Biochemist: The target is an acyl-CoA dehydrogenase from Actinomycetota, possibly just one domain of it: MADVSFEKDILPLFTETDIDHMNDQGVMLSDYDYMKEPDNAADVLRTLEDGSMPPTWGGGGGAWSEDKVALFRSWAEGGYKP

The starting antibody Fv, with its heavy chain (HC) and light chain (LC) each numbered sequentially, is: VH: EVKLLESGPGLVQPSQTLSLTCTVSGFSLSKSVVSWVRQPPGKGLEWIAAITVGGRATYNSALKSRLSINRDTSKSQVFLKMNSLQTEDTAIYFCTRQKFPPSLAYWGPGTMVTVSS VL: DIQMTQSPPSLSASLGDKVTITCQASQDIKMFVAWYQQKPGKAPRQLIRYADSLDLGTPSRFSGSGSGRDFSFSISNVASEDIASYYCLQAYSPKTFGAGTKLEIK

This is the structural model for those sequences.
């Protein structure tokens, strides 16, 4: 089982625009302590899976590919490694 | 523990300005979105204003011309002002903290404001 | 602004019934709906977020469903402690509540 790292593998999946938009709404996508909380990770994963995040308005990156969603899911299932 | 506590004048006269304070604890105001919601006696809930993490204000469009929302993150306080009070502004005023996915997850107990001459 | 049309405005139910409350949005709001319970003299309590996700401490007899414009909230096995008013919230900005549904036990 590959170790999926938040800093190396997950954080780069978000654009700077996605991070800024979600920060203004109190979702700290670039903050490991926020993202490692299981409830926060689960809520973010849910919106990635159904394509409602990242949003496309304001120049954001839009819905993730299935590969990116799967990588995030593996990170969460692997214990939220830094 | 997340807590929000509203404070305000209780009784005010028409045409005056309402000033409300929401004092928060158990979370960082600089990283949170806080809203105000009101409820006239016997009536439904009405969202009226929010302030974002970046300090941007949003308002209910019907009330926008009379509202101002601000905050002092060092004091953990959010402020709501409403000009030109009318009797129909009589309501319980709640402050709330937003959570993701978007929702108003944490509520204060509310403060009653009565607008009467 | 997005309007939320909530139905019915009141419900009368017997203990053990299943009841359903609906909200219709004036435009597509995806899954951005929350449901609130409010007992007399109390602040609202969030029961459900993101259309169907139960908040911690919400009894499993409560449920939500829907996406897009049409949303439902149900209470199975209604109990006396469920006497309250219920509100939907569309959670875009600016946010909008439905008009509410008062649940009574007959």
């Amino acid at each position: 089982m590959a170790d999926v790292s938040f800093e190396k593998d997950i954080l780069p999946l978000f654009t700077e625009t996605d991070i800024d938009h979600m920060n203004d709404q109190g979702v700290m996508l670039s903050d490991y302590d926020y993202m490692k909380e299981p409830d926060n990770a689960a809520d973010v994963l849910r919106t990635l899976e159904d394509g409602s995040m990242p949003p496309t308005w304001g120049g954001g990156g839009g819905a993730w590919s299935e590969d990116k969603v799967a990588l995030f899911r593996s990170w969460a299932e692997g214990g939220y490694k830094p | 523990e997340v807590k929000l506590l509203e404070s305000g004048p209780g009784l005010v006269q028409p045409s005056q300005t309402l000033s409300l304070t929401c004092t928060v604890s158990g979370f960082s105001l600089s990283k949170s979105v806080v809203s105000w919601v009101r409820q006239p006696p016997g009536k439904g809930l009405e969202w009226i204003a929010a302030i974002t993490v970046g300090g941007r204000a949003t308002y209910n469009s019907a009330l926008k011309s009379r509202l101002s929302i601000n905050r002092d993150t060092s004091k953990s306080q959010v402020f709501l002002k409403m000009n030109s009070l009318q009797t129909e502004d009589t309501a319980i005023y709640f402050c709330t903290r937003q959570k993701f996915p978007p929702s108003l997850a944490y509520w204060g107990p509310g403060t009653m404001v009565t607008v009467s001459s | 602004d997005i309007q939320m049309t909530q139905s019915p405005p009141s419900l009368s139910a017997s203990l053990g019934d299943k009841v359903t409350i609906t909200c219709q949005a004036s435009q597509d709001i995806k899954m951005f709906v929350a449901w609130y319970q409010q007992k007399p003299g109390k602040a609202p309590r969030q029961l459900i977020r993101y259309a169907d996700s139960l908040d911690l401490g919400t009894p499993s007899r409560f449920s939500g469903s829907g996406s897009g414009r049409d949303f439902s909230f149900s209470i199975s096995n209604v109990a006396s402690e469920d006497i309250a008013s219920y509100y939907c919230l569309q959670a875009y900005s600016p946010k909008t509540f439905g008009a509410g549904t008062k649940l009574e036990i007959k």

Structural biologist: All the structures are computed, and every effect described rests on a model's score for the interface, not on a measurement.

Biochemist: How does HC G54L together with LC M31G compare with the start?

Structural biologist: The pair is predicted to be neutral, so the start remains the reference. In CDR-H2, HC L54 keeps the glycine's backbone hydrogen bond to target D24 and adds packing against it. In CDR-L1, LC M31 only grazes target R46 and D50, and glycine has no persistent contact. HC F100 also loses touch with target M53. The changes may be minor, or they may cancel.

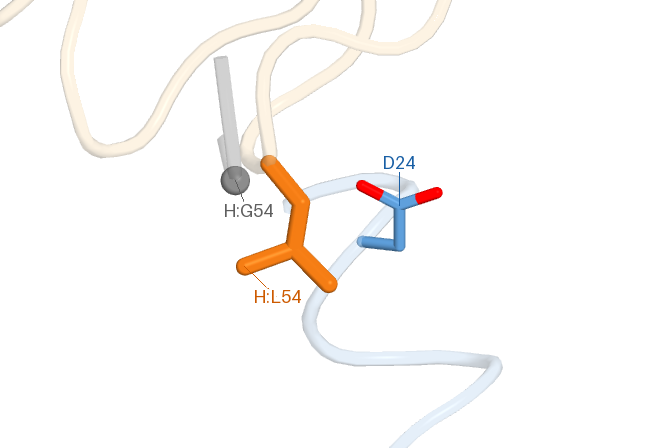
HC G54L beside target D24, with the old side chain gray, the new one orange and target residues blue. In every panel, a dashed line is a polar contact in that particular model; some don't hold up in repeat predictions, and the text doesn't count them.

Biochemist: What about LC K30L with LC S53E?

Structural biologist: This mutant is superior by the score and becomes the reference. LC K30 in CDR-L1 hardly reaches target S52, whereas leucine packs against it. In CDR-L2, LC S53 hydrogen-bonds to target R46, and glutamate turns that into a salt bridge, though it also brings a like charge near target D43. Either mutation could account for the gain.

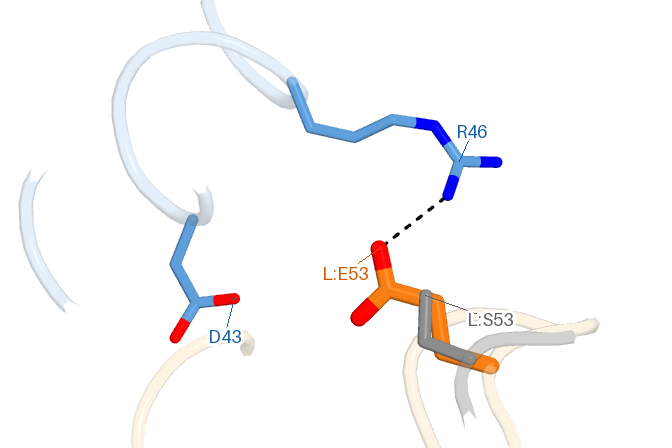
LC S53E with target D43 and R46.

Biochemist: And HC V53P, in CDR-H2?

Structural biologist: It underperforms the reference in silico. The valine packs on target N23 and D24 and shares a backbone-to-backbone hydrogen bond with D24. Proline, which has no amide hydrogen to donate, loses that bond and lies against target G26 and M28 instead. HC T52 and G54 lose their hydrogen bonds to D24 too, and LC Y50 stops packing on target D50. HC Q98 gains a bond to the backbone of target Q25, but that apparently cannot offset the weakened hold on D24.

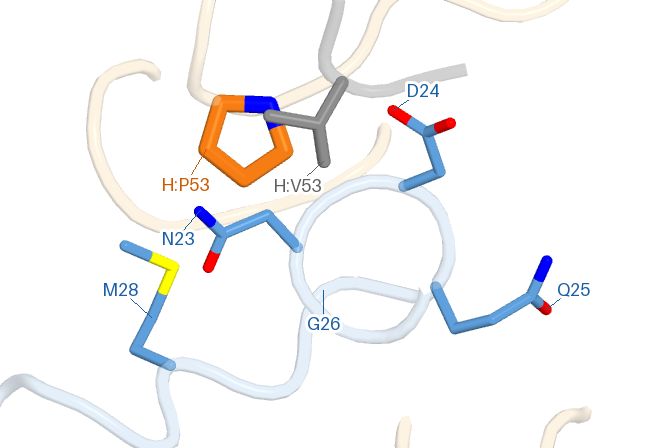
HC V53P with target N23, D24, Q25, G26 and M28.

Biochemist: What does HC P102F do?

Structural biologist: It is expected to enhance affinity, and this mutant is the new reference. The proline in CDR-H3 has no lasting contact with the target, while phenylalanine reaches target M22 and Q25, both helical residues. Next door, HC P101 shifts its packing from target D43 to T47. Methionine is a good partner for an aromatic ring, so the added nonpolar contact is a likely explanation.

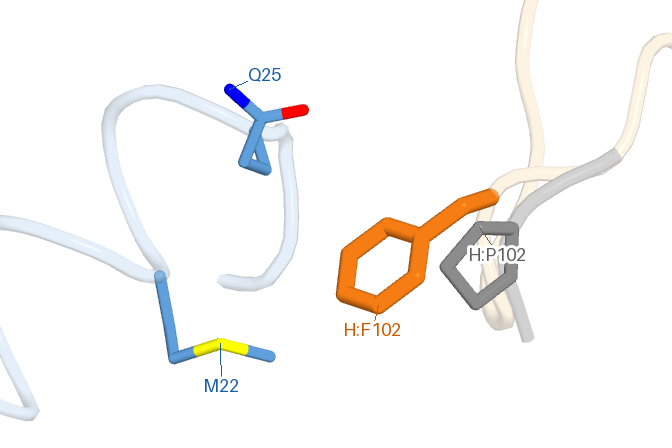
HC P102F with target M22 and Q25.

Biochemist: Suppose we combine LC F32L and LC Y50W.

Structural biologist: The combination is predicted to be deleterious. LC Y50 in CDR-L2 packs on target R46, T47 and D50 and hydrogen-bonds to D50 and S52. Tryptophan lacks the hydroxyl and loses both bonds, settling against target D43, R46 and T47 with a backbone hydrogen bond to R46. In CDR-L1, LC L32 still touches target S52, as the phenylalanine does. HC V53 also loses target N23, and HC P101 loses T47. The missing tyrosine bonds may matter, but this mutant cannot separate the two mutations.

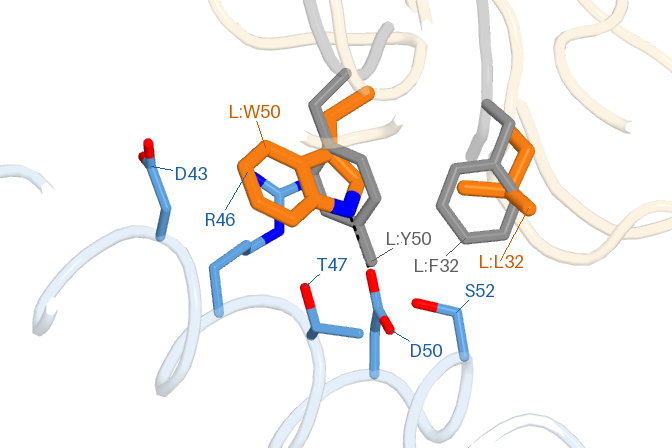
LC Y50W and F32L with target D43, R46, T47, D50 and S52.

Biochemist: How does HC V53R fare?

Structural biologist: It is far inferior by the score. Arginine retains the valine's packing on target N23 and D24 and the backbone bond to D24, and it even adds a hydrogen bond to N23 and packing on target M28. The contacts don't explain the drop. A long, charged side chain may be costly to accommodate here.

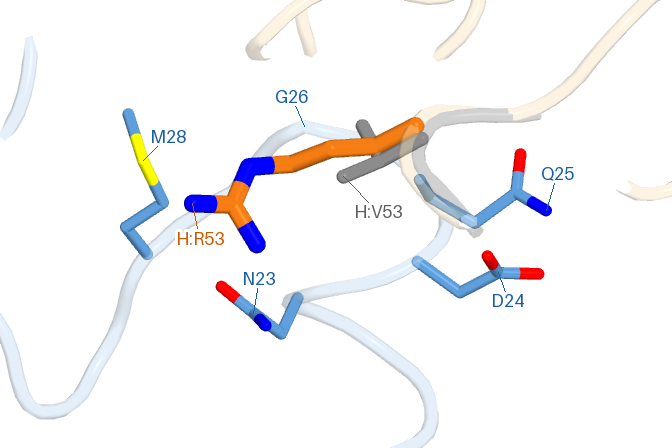
HC V53R with target N23, D24, Q25, G26 and M28.

Biochemist: What happens with LC F32Q?

Structural biologist: That mutation is expected to reduce affinity. The phenylalanine rests against S52 in a target loop, and glutamine finds no stable contact. A flexible, polar side chain seems a poor substitute for the ring's broad surface.

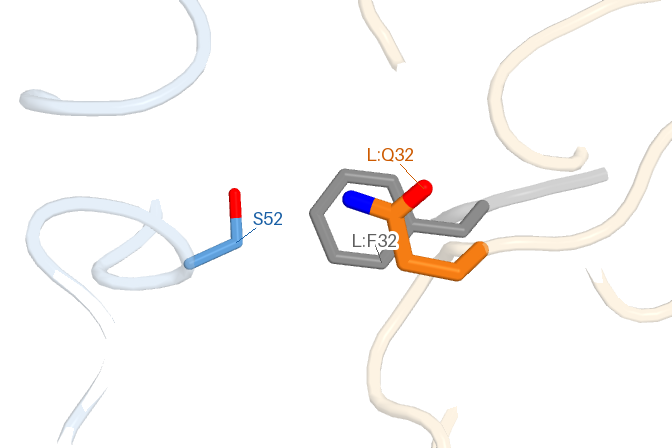
LC F32Q with target S52.

Biochemist: And the small change HC T52S?

Structural biologist: It performs about the same in silico, so the reference keeps threonine. Both residues hydrogen-bond to target D24 from CDR-H2 and pack against it. This suggests that the shared hydroxyl is the useful part and the methyl group adds little.

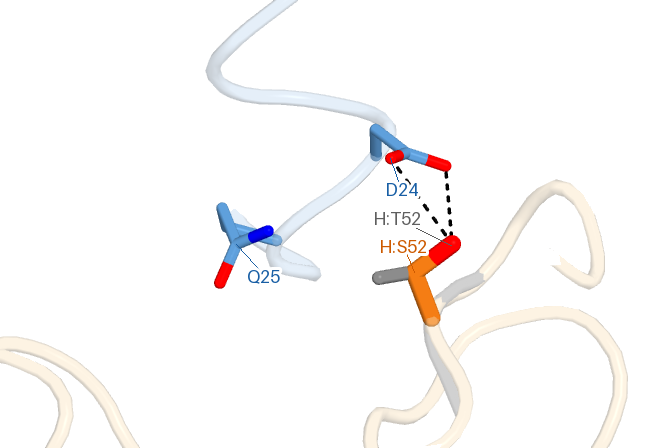
HC T52S with target D24 and Q25.

Biochemist: What is the effect of HC F100L?

Structural biologist: It is predicted to be strongly deleterious. From CDR-H3, the phenylalanine nestles among target M22, V27, D43, V44, T47 and M53, a largely nonpolar pocket. With leucine, the model cannot place the antibody reliably, so there are no new contacts to describe. Presumably hydrophobicity alone is not enough, and the pocket needs the size and flat shape of the ring.

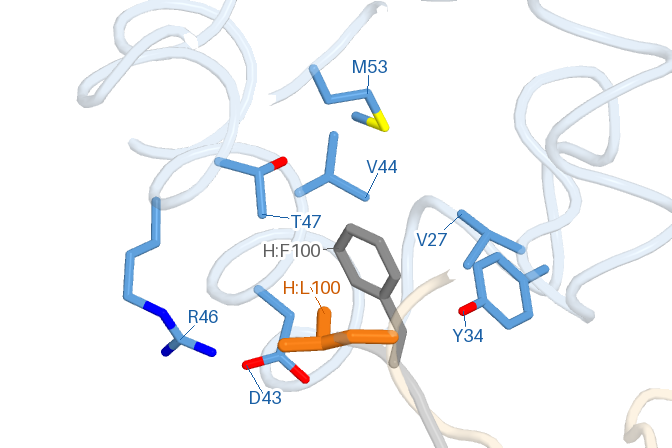
HC F100L with target V27, Y34, D43, V44, R46, T47 and M53.

Biochemist: How about HC G54R with LC D52F?

Structural biologist: This mutant underperforms in silico. HC R54 keeps the backbone bond to target D24, packs on it and gains a salt bridge to target D20. In CDR-L2, however, LC D52 gives up its salt bridge to target R46, which phenylalanine merely brushes. HC V53 picks up target M28, while HC P101 loses T47. Losing the charge pair with R46 is a plausible cause, though neither mutation is seen alone.

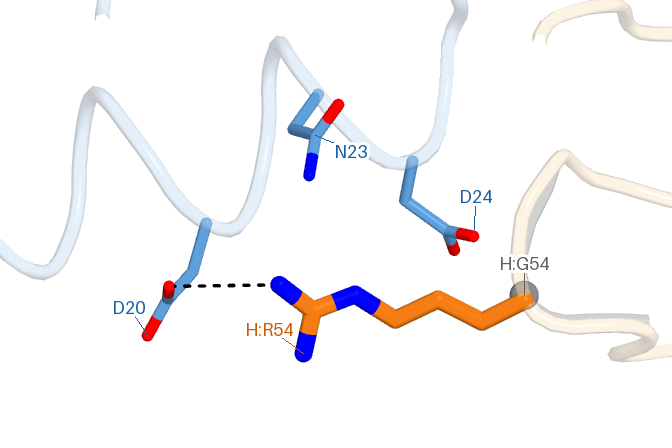
HC G54R with target D20, N23 and D24.

Biochemist: What about an aromatic residue in CDR-H2, with HC V53Y?

Structural biologist: A large reduction in affinity is expected. Valine fits against target N23 and D24, but the tyrosine mutant yields no trustworthy binding arrangement. Taken with proline and arginine, this suggests that the position needs both a compact side chain and an ordinary backbone amide.

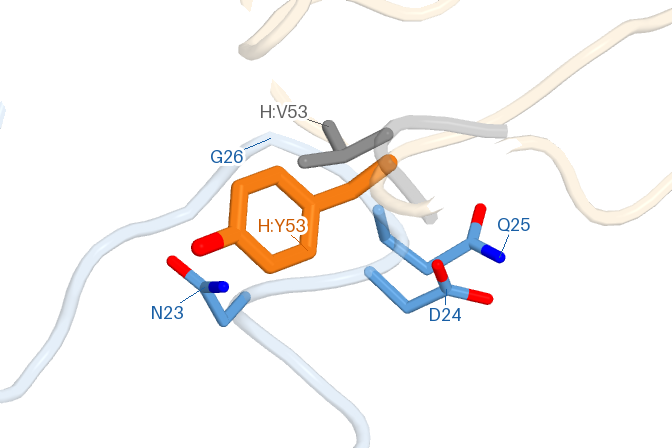
HC V53Y laid onto the reference pose, with target N23, D24, Q25 and G26.

Biochemist: And HC F100Y together with HC F102Y?

Structural biologist: The double mutant is markedly inferior by the score. In the reference, HC F100 fills the nonpolar pocket and HC F102 lies on target M22 and Q25. With two tyrosines, the placement of the antibody becomes uncertain. Each mutation adds only a hydroxyl, which can be costly if buried without a partner, but either or both could be responsible.

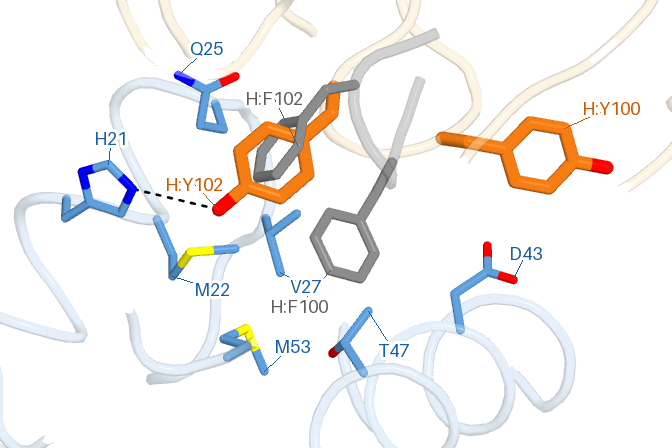
HC F100Y and F102Y with target H21, M22, Q25, V27, D43, T47 and M53.

Biochemist: What does HC V33A do, in CDR-H1?

Structural biologist: It underperforms by a wide margin in silico. The valine packs against target Q25, and with alanine the model settles on no dependable complex. Removing two methyl groups may leave a gap beside Q25 or loosen support for the neighbouring antibody loops.

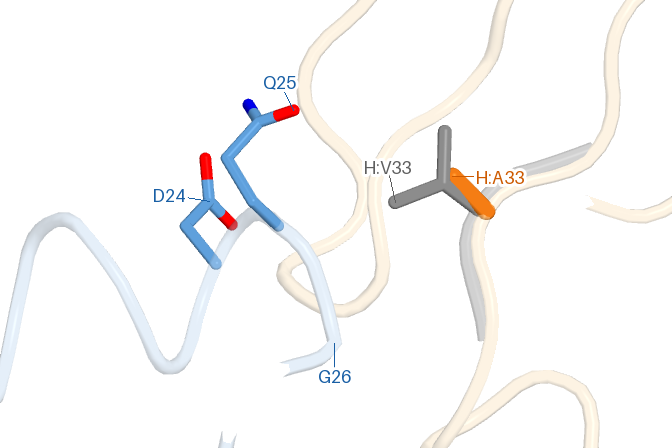
HC V33A laid onto the reference pose, with target D24, Q25 and G26.

Biochemist: How does HC T58D with LC I29V compare?

Structural biologist: The pair is predicted to be beneficial, and both mutations enter the reference. Neither HC position 58 in CDR-H2 nor LC position 29 in CDR-L1 makes steady contact with the target, before or after. An indirect effect on loop shape or overall charge is possible, but the contacts give no explanation and neither mutation can be singled out.

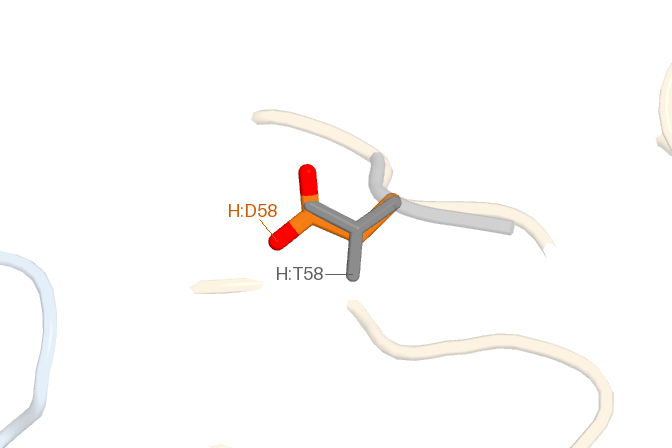
HC T58D, with no target residue close enough to be drawn.

Biochemist: What about LC F32L on its own?

Structural biologist: It is inferior to the reference by the score. Leucine still packs on target S52, while HC Q98 loses its hydrogen bond to the backbone of target Q25. Since glutamine also falls short here, the aromatic ring appears to be preferred. This mutation could therefore explain some or all of the earlier loss alongside LC Y50W.

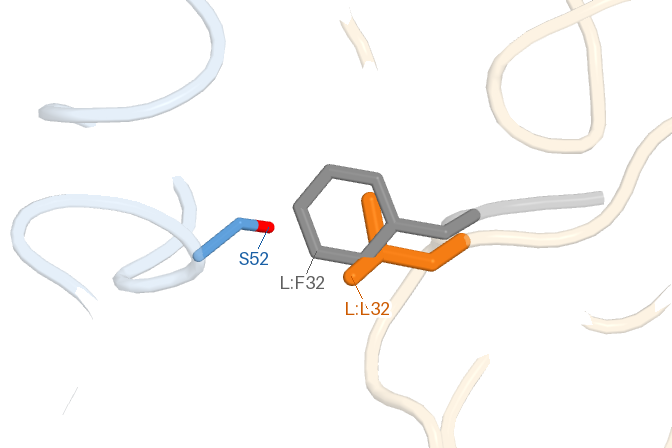
LC F32L with target S52.

Biochemist: And LC P94L, in CDR-L3?

Structural biologist: It outperforms the reference in silico and is kept. Neither proline nor leucine holds a contact with the target. Elsewhere, though, HC P101 regains packing on target D43, and LC Y50 adds packing on S52. Replacing the rigid proline may let the surrounding loops settle more closely.

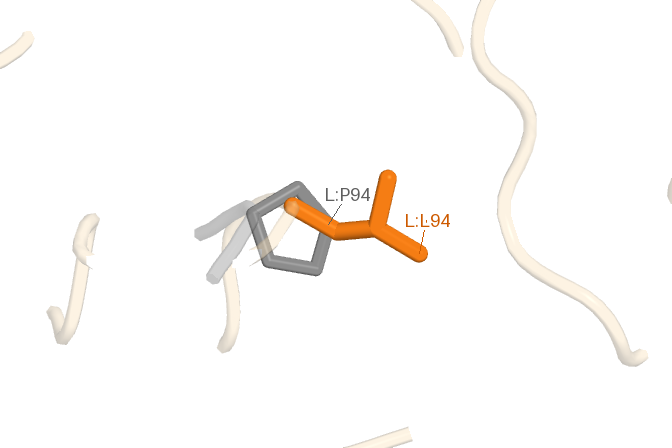
LC P94L, with no target residue close enough to be drawn.

Biochemist: Which design is best overall?

Structural biologist: That mutant, which carries HC T58D and P102F along with LC I29V, K30L, S53E and P94L. It is far superior to the start by the score, and its interface is predicted with confidence. Its sequence is: VH: EVKLLESGPGLVQPSQTLSLTCTVSGFSLSKSVVSWVRQPPGKGLEWIAAITVGGRADYNSALKSRLSINRDTSKSQVFLKMNSLQTEDTAIYFCTRQKFPFSLAYWGPGTMVTVSS VL: DIQMTQSPPSLSASLGDKVTITCQASQDVLMFVAWYQQKPGKAPRQLIRYADELDLGTPSRFSGSGSGRDFSFSISNVASEDIASYYCLQAYSLKTFGAGTKLEIK

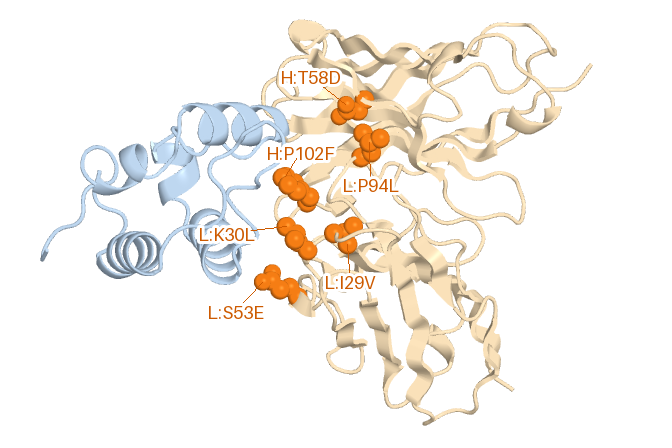
The whole final complex, with the target pale blue, the antibody pale orange and side chains that differ from the start as orange spheres.

Biochemist: So what does this target want from a binder?

Structural biologist: The predictions favor phenylalanine at HC 100, in the pocket around target M22, V27, V44 and M53. They favor another at HC 102, which in the final design covers target M22, Q25 and W57.

Around target D24 and Q25, they favor a close fit: valines at HC 33 and 53, a small hydroxyl side chain at HC 52, and intact backbone hydrogen bonds from CDR-H2. HC R56 pairs with D24 and HC Q98 bonds to Q25, though neither is varied.

On the other side, the preferred design meets target R46 with acidic residues at LC 52 and 53, and target D50 and S52 with LC Y50. LC L30 and F32 also pack on S52. The support for LC 30, 50, 52 and 53 comes only from paired mutations. Positions without direct contact can help too, as LC L94 suggests.

The predictions argue against leucine at HC 100, tyrosines at HC 100 and 102 together, alanine at HC 33, proline or bulky residues at HC 53, and leucine or glutamine in place of the ring at LC 32.